Designing a minibinder for a Thioalkalivibrio antirestriction protein

The target is an antirestriction protein from an unclassified Thioalkalivibrio, possibly a single domain: MTSCTEIDRSIHRNRVPDLERIQILPRYLGAHALTFENCVFDTLGTLADSYRGGFWEFYELSNGGFYMAPEQDRNLHVVVPGNGYEGEVSPDAAGIIACLFAFNAMAWRFRKDQHVNLYHWLRDYALDHDESGEILRVID

Starting binder: MEFTKEDVEELKEAVEFILRNKKKIPEGDPKHKHFEHYSLVLEYIVEQLLKETDDEEIKKELEEFLEILRN

Structure prediction before any mutation:
Amino acid sequence: MTSCTEIDRSIHRNRVPDLERIQILPRYLGAHALTFENCVFDTLGTLADSYRGGFWEFYELSNGGFYMAPEQDRNLHVVVPGNGYEGEVSPDAAGIIACLFAFNAMAWRFRKDQHVNLYHWLRDYALDHDESGEILRVID
Amino acid sequence: MEFTKEDVEELKEAVEFILRNKKKIPEGDPKHKHFEHYSLVLEYIVEQLLKETDDEEIKKELEEFLEILRN
């Protein structure tokens, strides 16, 4: 029988309060915070031609992870030429996707364990997401 | 906050990126808020690194970045 206590532990998300928005990226990414943010915006702009900028929310995860996502009503149309994915995702899922790509890129560029950890912590959260199937297909 | 001289060069590129692009984006453009946030985060990073460094050359560079960002 599977141990329910170890398997059932959910990963909780907490929105970063407005007063902490300036500090949150450096807290997780140090001097590389802005390289990460640029990578997130560039990734989303590449994958979703309907994305036009705007307000983003920041989220902390109970497992140590972090991500950011657009605050908007409309879903985004995502196209990934490399793996053939095309579909619609919520703004939250789009943010998770962009951050996973960005953490992966950061890990290869800077070779820091923190970036690898952030990738896996966010990926673990994504596995329980309502849109996990779409997210996993996009990041392949 | 761990950083290297290479990280200082990355910060320099970020400052130059802001200088090149901030005035090109009108205040009503959604991307303007991204650049405002970006600039504030960069200022915060520079301030934190200034508290941590004993290297006078790096300190001088970070002070120059801060002067640019605050104008």
């Amino acid at each position: 029988m599977t141990s329910c206590t170890e398997i059932d532990r959910s990963i909780h998300r907490n929105r970063v309060p407005d007063l902490e928005r300036i500090q949150i990226l450096p807290r997780y990414l140090g001097a590389h915070a802005l390289t990460f943010e640029n990578c997130v915006f560039d990734t989303l702009g590449t994958l979703a031609d309907s994305y036009r900028g705007g307000f983003w929310e920041f989220y902390e995860l109970s497992n140590g992870g972090f991500y950011m996502a657009p605050e908007q009503d409309r879903n985004l149309h995502v196209v990934v030429p490399g793996n053939g994915y095309e579909g619609e995702v919520s703004p939250d899922a789009a943010g998770i996707i962009a951050c996973l790509f960005a953490f992966n890129a950061m890990a290869w560029r800077f070779r820091k364990d923190q970036h690898v950890n952030l990738y896996h912590w966010l990926r673990d959260y994504a596995l329980d997401h309502d849109e996990s199937g779409e997210i996993l297909r996009v990041i392949d | 906050m761990e950083f290297t001289k290479e990280d200082v060069e990355e910060l320099k590129e970020a400052v130059e990126f802001i200088l090149r692009n901030k005035k090109k984006i009108p205040e009503g453009d959604p991307k303007h808020k991204h650049f405002e946030h970006y600039s504030l985060v960069l200022e915060y990073i520079v301030e934190q690194l200034l508290k941590e460094t004993d290297d006078e050359e790096i300190k001088k560079e970070l002070e120059e970045f801060l002067e640019i960002l605050r104008n």

All structures and binding effects here are predictions from modelled interfaces, not measurements.

1. Problem: What do I45->A, L49->Y and D55->N do to the starting binder, our first incumbent? Solution: Computed binding goes down sharply, and the mutant cannot be placed reliably. Binder I45, in the second helix, rests against target P26 and L34, while positions 49 and 55 have no steady contact. Lost hydrophobic bulk at 45 is a plausible but untested cause.

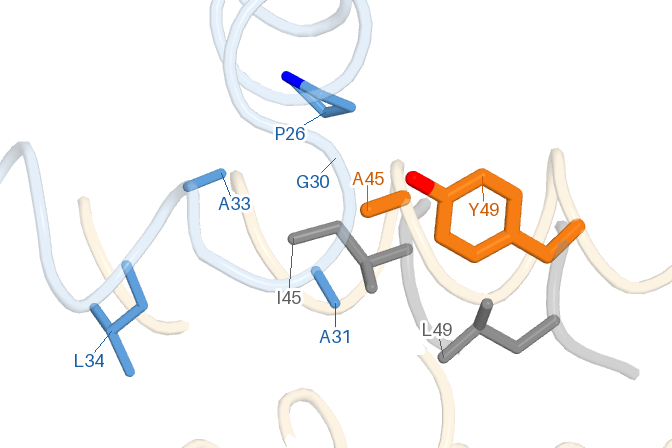
I45->A and L49->Y near target P26 and L34, with old side chains gray, new ones orange and target residues blue. In every panel, a dashed line is a polar contact in that particular model; the description keeps to bonds found in a majority of the models.

2. Problem: How do V41->I, E43->M and L49->Y fare? Solution: The mutant is expected to be a much weaker binder, with no dependable docking position. Of these binder residues, only V41 normally contacts the target, at I22, P26 and L34. The three effects cannot be separated here.

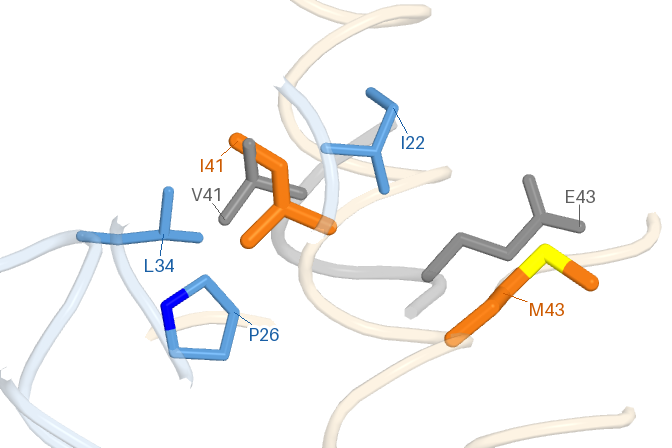
V41->I and E43->M with target I22, P26 and L34.

3. Problem: What about V41->I alone? Solution: It is predicted to be harmful. Isoleucine keeps valine's partners and binder E10 gains a hydrogen bond to target H32, but binder H37 leaves target F58. The extra carbon may nudge the helix out of a snug fit.

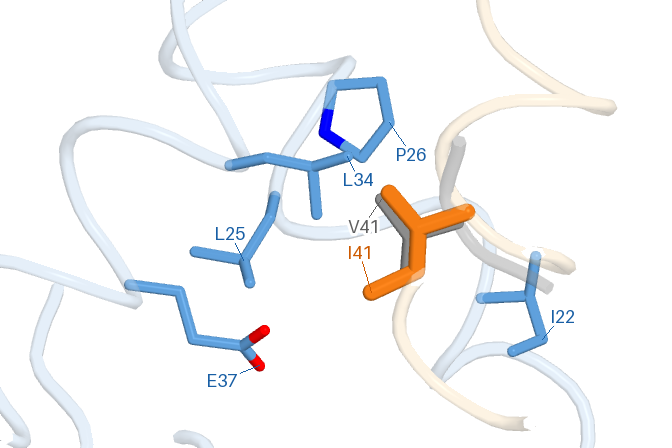
V41->I with target I22, P26 and L34.

4. Problem: What follows from Y44->I? Solution: Computed binding goes down, and the binder's placement becomes uncertain. Binder Y44 lies across target I22, Q23 and P26, a surface that a flat ring probably covers better than a short, branched side chain.

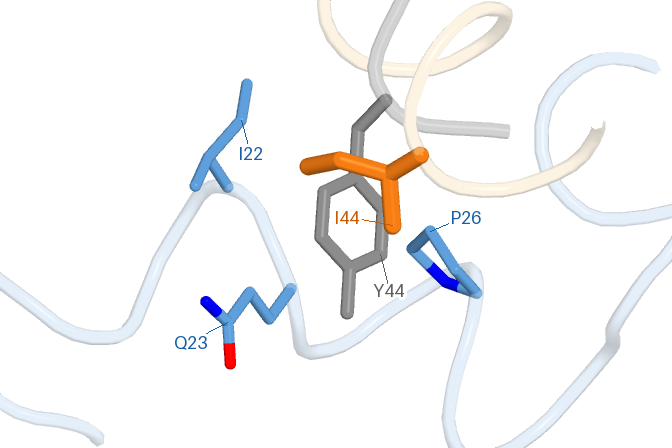
Y44->I with target I22, Q23 and P26.

5. Problem: What do M1->P, F17->M and L42->T do together? Solution: They are computed to be favorable, and all three enter the incumbent. Binder position 1 lets go of target G30 and A31, M17 newly grazes target N38, and T42 retains target L34. Binder P30 gains a backbone hydrogen bond to target G54, and binder K33 settles against target G54 and F55. Better seating on this loop may explain the gain, though no single substitution can claim it.

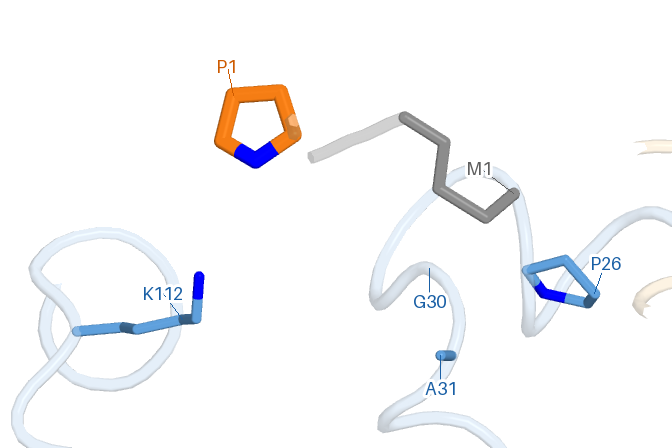
M1->P with target P26, G30 and A31.

6. Problem: How does E10->I fare? Solution: Computed binding goes up greatly, making this the incumbent. In the binder's first helix, glutamate lies against target F110, whereas isoleucine reaches target L34. A nonpolar side chain likely suits these greasy neighbors better than a charge that prefers water.

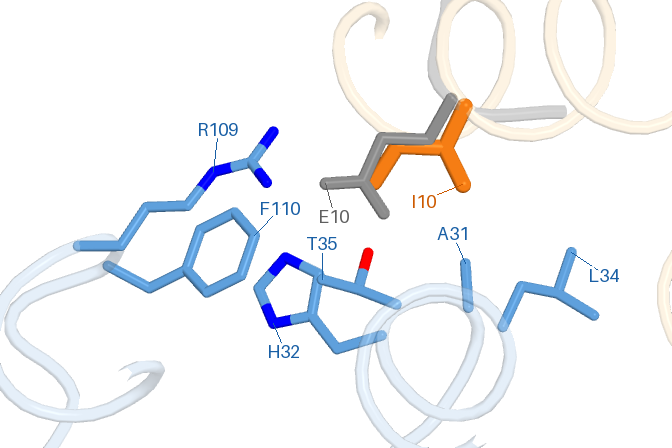
E10->I with target L34 and F110.

7. Problem: What is the effect of E6->K, M17->I and T42->M? Solution: The set is predicted to be very harmful. Binder position 6 loses its light touch on target H32 and F110, while 17 and 42 keep their partners. Despite a new salt bridge from binder E13 to target R109, binder I10 leaves target L34 and the P30 bond to target G54 disappears. Bulk at 42 is one suspect.

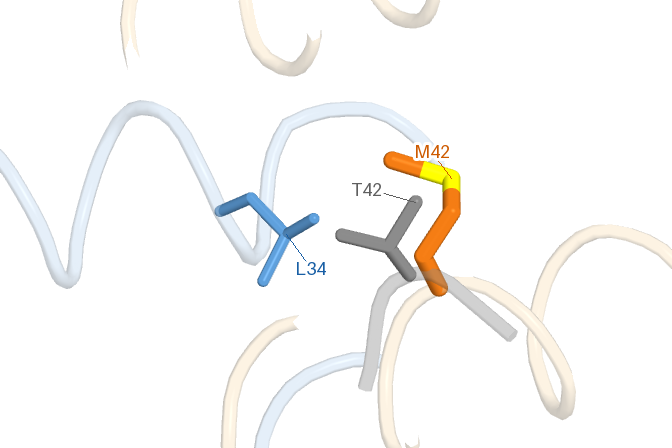
T42->M beside target L34.

8. Problem: What happens with E6->Y, D7->F and Y38->H? Solution: A much weaker binder is expected. Binder Y6 hydrogen-bonds to target H32, and F7 stays on target A31. In the second helix, H38 trades tyrosine's hydrogen bond with target N38 for one with target E37. Binder I10 also loses target L34, so the new bonds may not repay the lost packing.

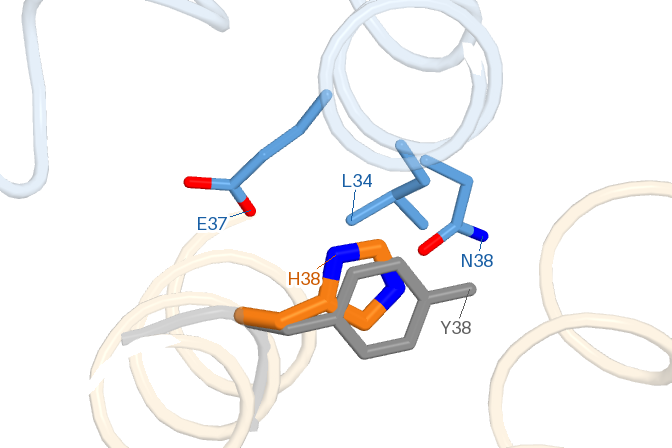
Y38->H with target L34, E37 and N38.

9. Problem: How do D7->F, K33->Y and Y44->A compare with the incumbent? Solution: They are computed to be unfavorable. Binder F7 adds contact with target H32, and Y33 with target G54. A44, however, only brushes target I22 and Q23 and misses P26. As in mutant 4, losing the ring may be the cost.

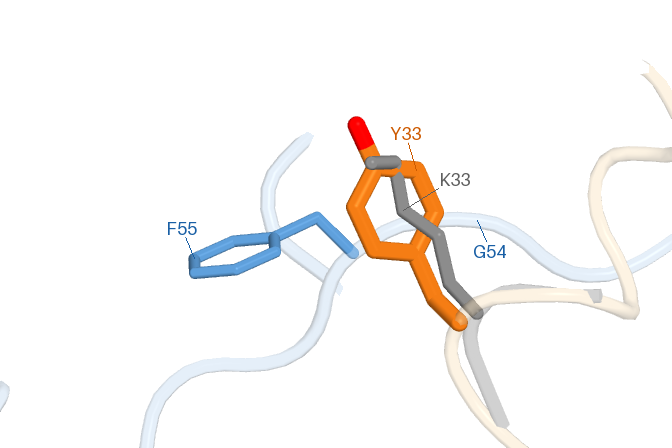
K33->Y with target G54 and F55.

10. Problem: What does T42->L do? Solution: Computed binding goes down steeply. Both side chains touch target L34, but with leucine, binder I10 loses that residue, P30 its bond to target G54, and K33 its contact with target F55. Methionine in mutant 7 came with the same losses, suggesting that larger side chains here unseat the binder.

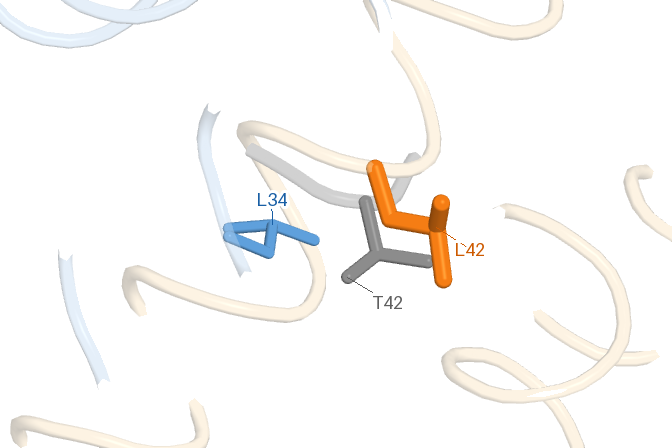
T42->L beside target L34.

11. Problem: What about L49->Y alone? Solution: It is predicted to be helpful and joins the incumbent. Neither side chain steadily contacts the target, yet binder P1 gains target L29 and binder F3 gains target A31. The effect seems indirect. Its presence in mutants 1 and 2 therefore did not establish it as their problem.

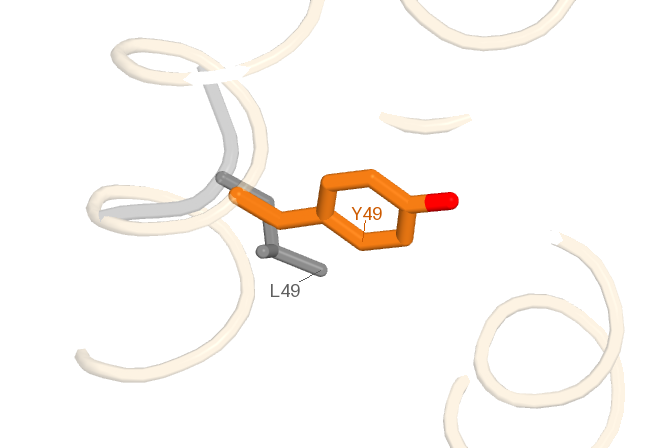
L49->Y, with no target residue close enough to draw.

12. Problem: What comes of I45->K? Solution: The mutant is expected to be a far weaker binder, and no convincing complex emerges. Binder I45 covers target P26, A31 and L34, a nonpolar patch where a charge is probably costly. Together with mutant 1, this suggests a need for hydrophobic bulk.

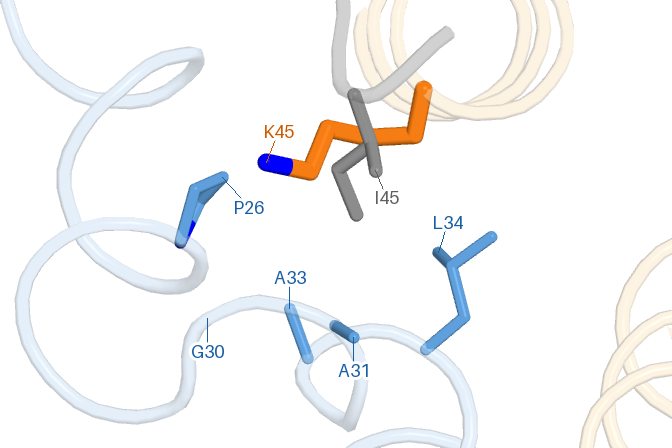
I45->K with target P26, A31 and L34.

13. Problem: How do P1->M, K31->E and H37->R fare? Solution: They are computed to be strongly unfavorable. Binder P1 lies along target Y28, L29 and G30, but methionine just grazes G30. Binder position 31 loses its faint contact with target R52 and G53. R37 forms a salt bridge with target E37 but gives up histidine's contacts with target F58 and the R21 backbone, possibly a poor trade.

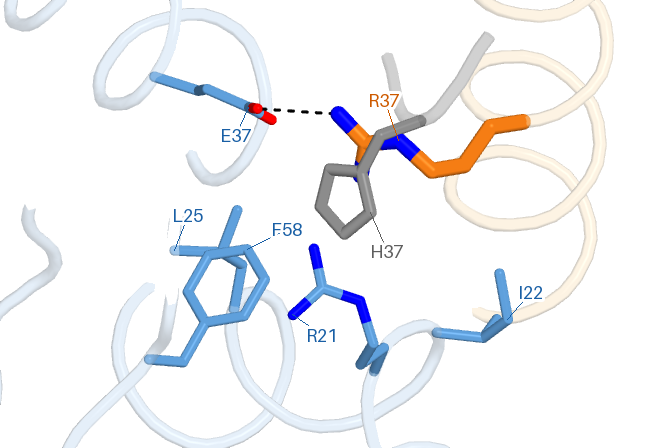
H37->R with target R21, E37 and F58.

14. Problem: What do A14->D, V41->I and Y44->I do? Solution: Computed binding goes down heavily, and the binder shifts position. Binder D14 presses on target L34, I41 keeps its partners, and I44 loses target Q23. The substitutions at 41 and 44 were each unfavorable alone, so all three may contribute.

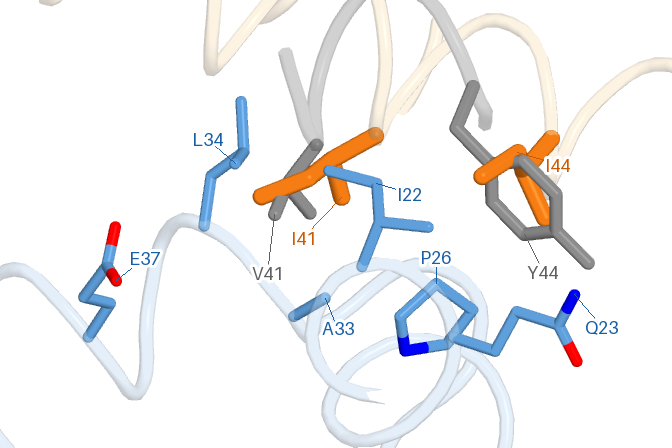
V41->I and Y44->I with target I22, Q23, P26 and L34.

15. Problem: And A14->D alone? Solution: It is predicted to be very harmful. Alanine in the binder's first helix only skims target L34, whereas aspartate puts a charge against it, a likely mismatch. Binder P1 also leaves target L29 and G30, and binder F3 leaves target A31.

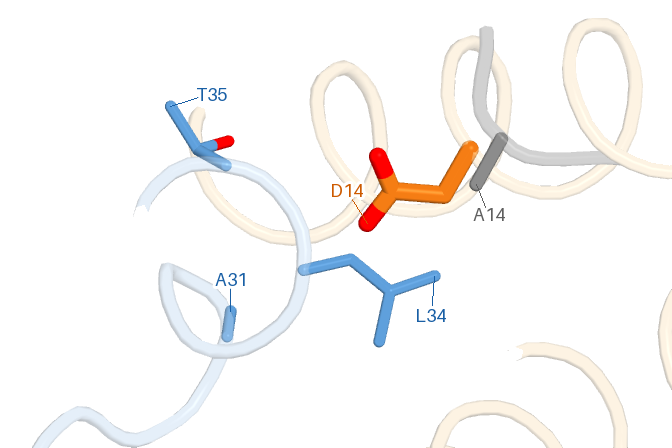
A14->D with target A31, L34 and T35.

16. Problem: What does H37->R do alone? Solution: A weaker binder is expected. Arginine keeps target F58 and the bond to the target R21 backbone, and makes a salt bridge with target E37. It also brings positive charge near R21, and binder P30 loses its bond to target G54. Repulsion or extra length may outweigh the salt bridge.

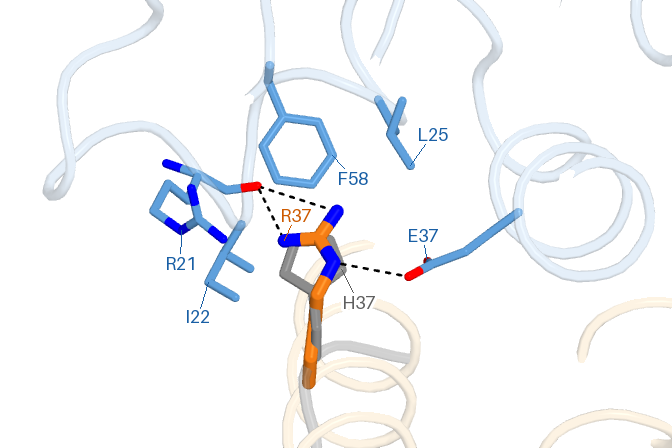
H37->R with target R21, E37 and F58.

17. Problem: What results from D7->N, P30->T and Y44->S? Solution: The combination is computed to be highly unfavorable, leaving the binding position unresolved. In the incumbent, binder D7 touches target A31, and P30, in a loop, meets target G53 and G54. Losing proline's rigidity could matter, as could again removing the ring at 44.

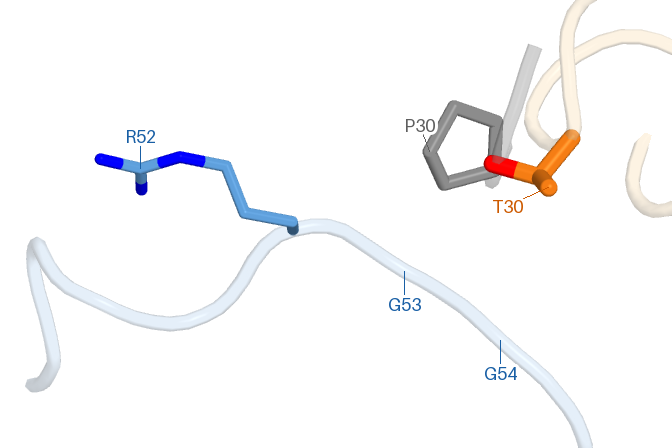
P30->T laid onto the earlier design's pose, with target R52, G53 and G54.

18. Problem: How does P1->M fare alone? Solution: It is predicted to be harmless but no improvement, so proline stays. Methionine keeps target G30 and exchanges target Y28 and L29 for P26, while binder H34 loses target Y51. This terminal position seems tolerant, pointing to the other substitutions in mutant 13.

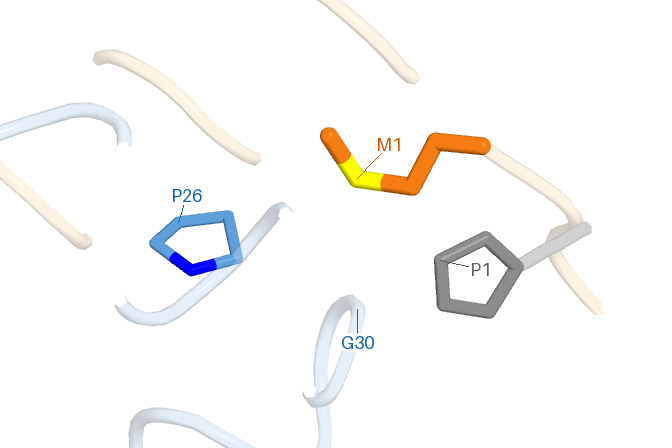
P1->M with target P26 and G30, the old binder laid onto the new pose.

19. Problem: What is the effect of K22->M? Solution: Computed binding goes down. Neither side chain at this first-helix position steadily touches the target. Binder I10 moves from target L34 to H32, and binder P1 loses target L29 and G30, but the contacts do not reveal why.

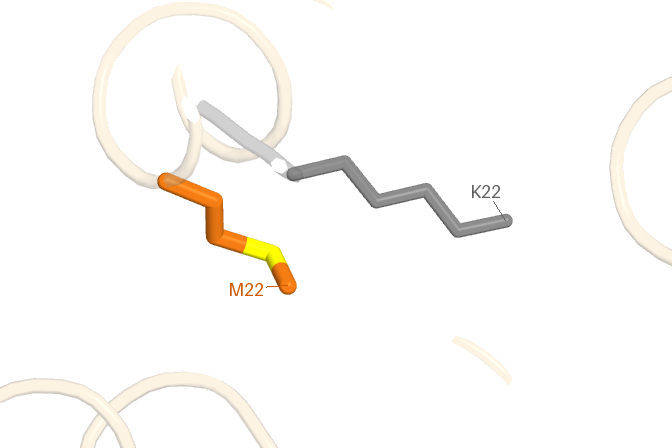
K22->M, the old binder laid onto the new pose, with no target residue close enough to draw.

The best design is mutant 11, carrying M1->P, E10->I, F17->M, L42->T and L49->Y. It is expected to be a much stronger binder than the start, with a confidently modelled interface: PEFTKEDVEILKEAVEMILRNKKKIPEGDPKHKHFEHYSLVTEYIVEQYLKETDDEEIKKELEEFLEILRN

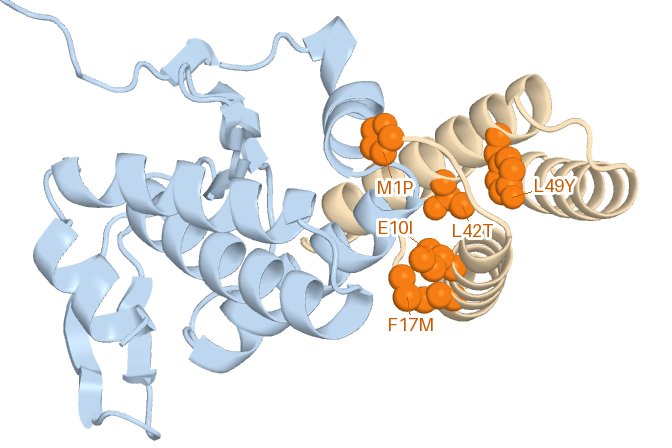
The final complex, target pale blue and binder pale orange, with side chains that differ from the start as orange spheres.

The predictions favor close, mostly nonpolar coverage of target I22, P26, A31 and L34. On the binder, that means isoleucine at 10 and 45, valine at 41, an aromatic ring at 44, and small residues at 14 and 42, here alanine and threonine. Tyrosine at 49 appears to help indirectly.

Beside this patch, the preferred design has binder H37 hydrogen-bonding to target E37 and the R21 backbone, and binder Y38 to target N38. Binder P30, K33 and H34 hold the target loop around G54, although their individual contributions are untested.

The predictions argue against charges at binder positions 10, 14 and 45, extra bulk at 41 or 42, arginine at 37, and removing the ring at 44. New hydrogen bonds or salt bridges generally do not raise computed binding when existing packing is lost.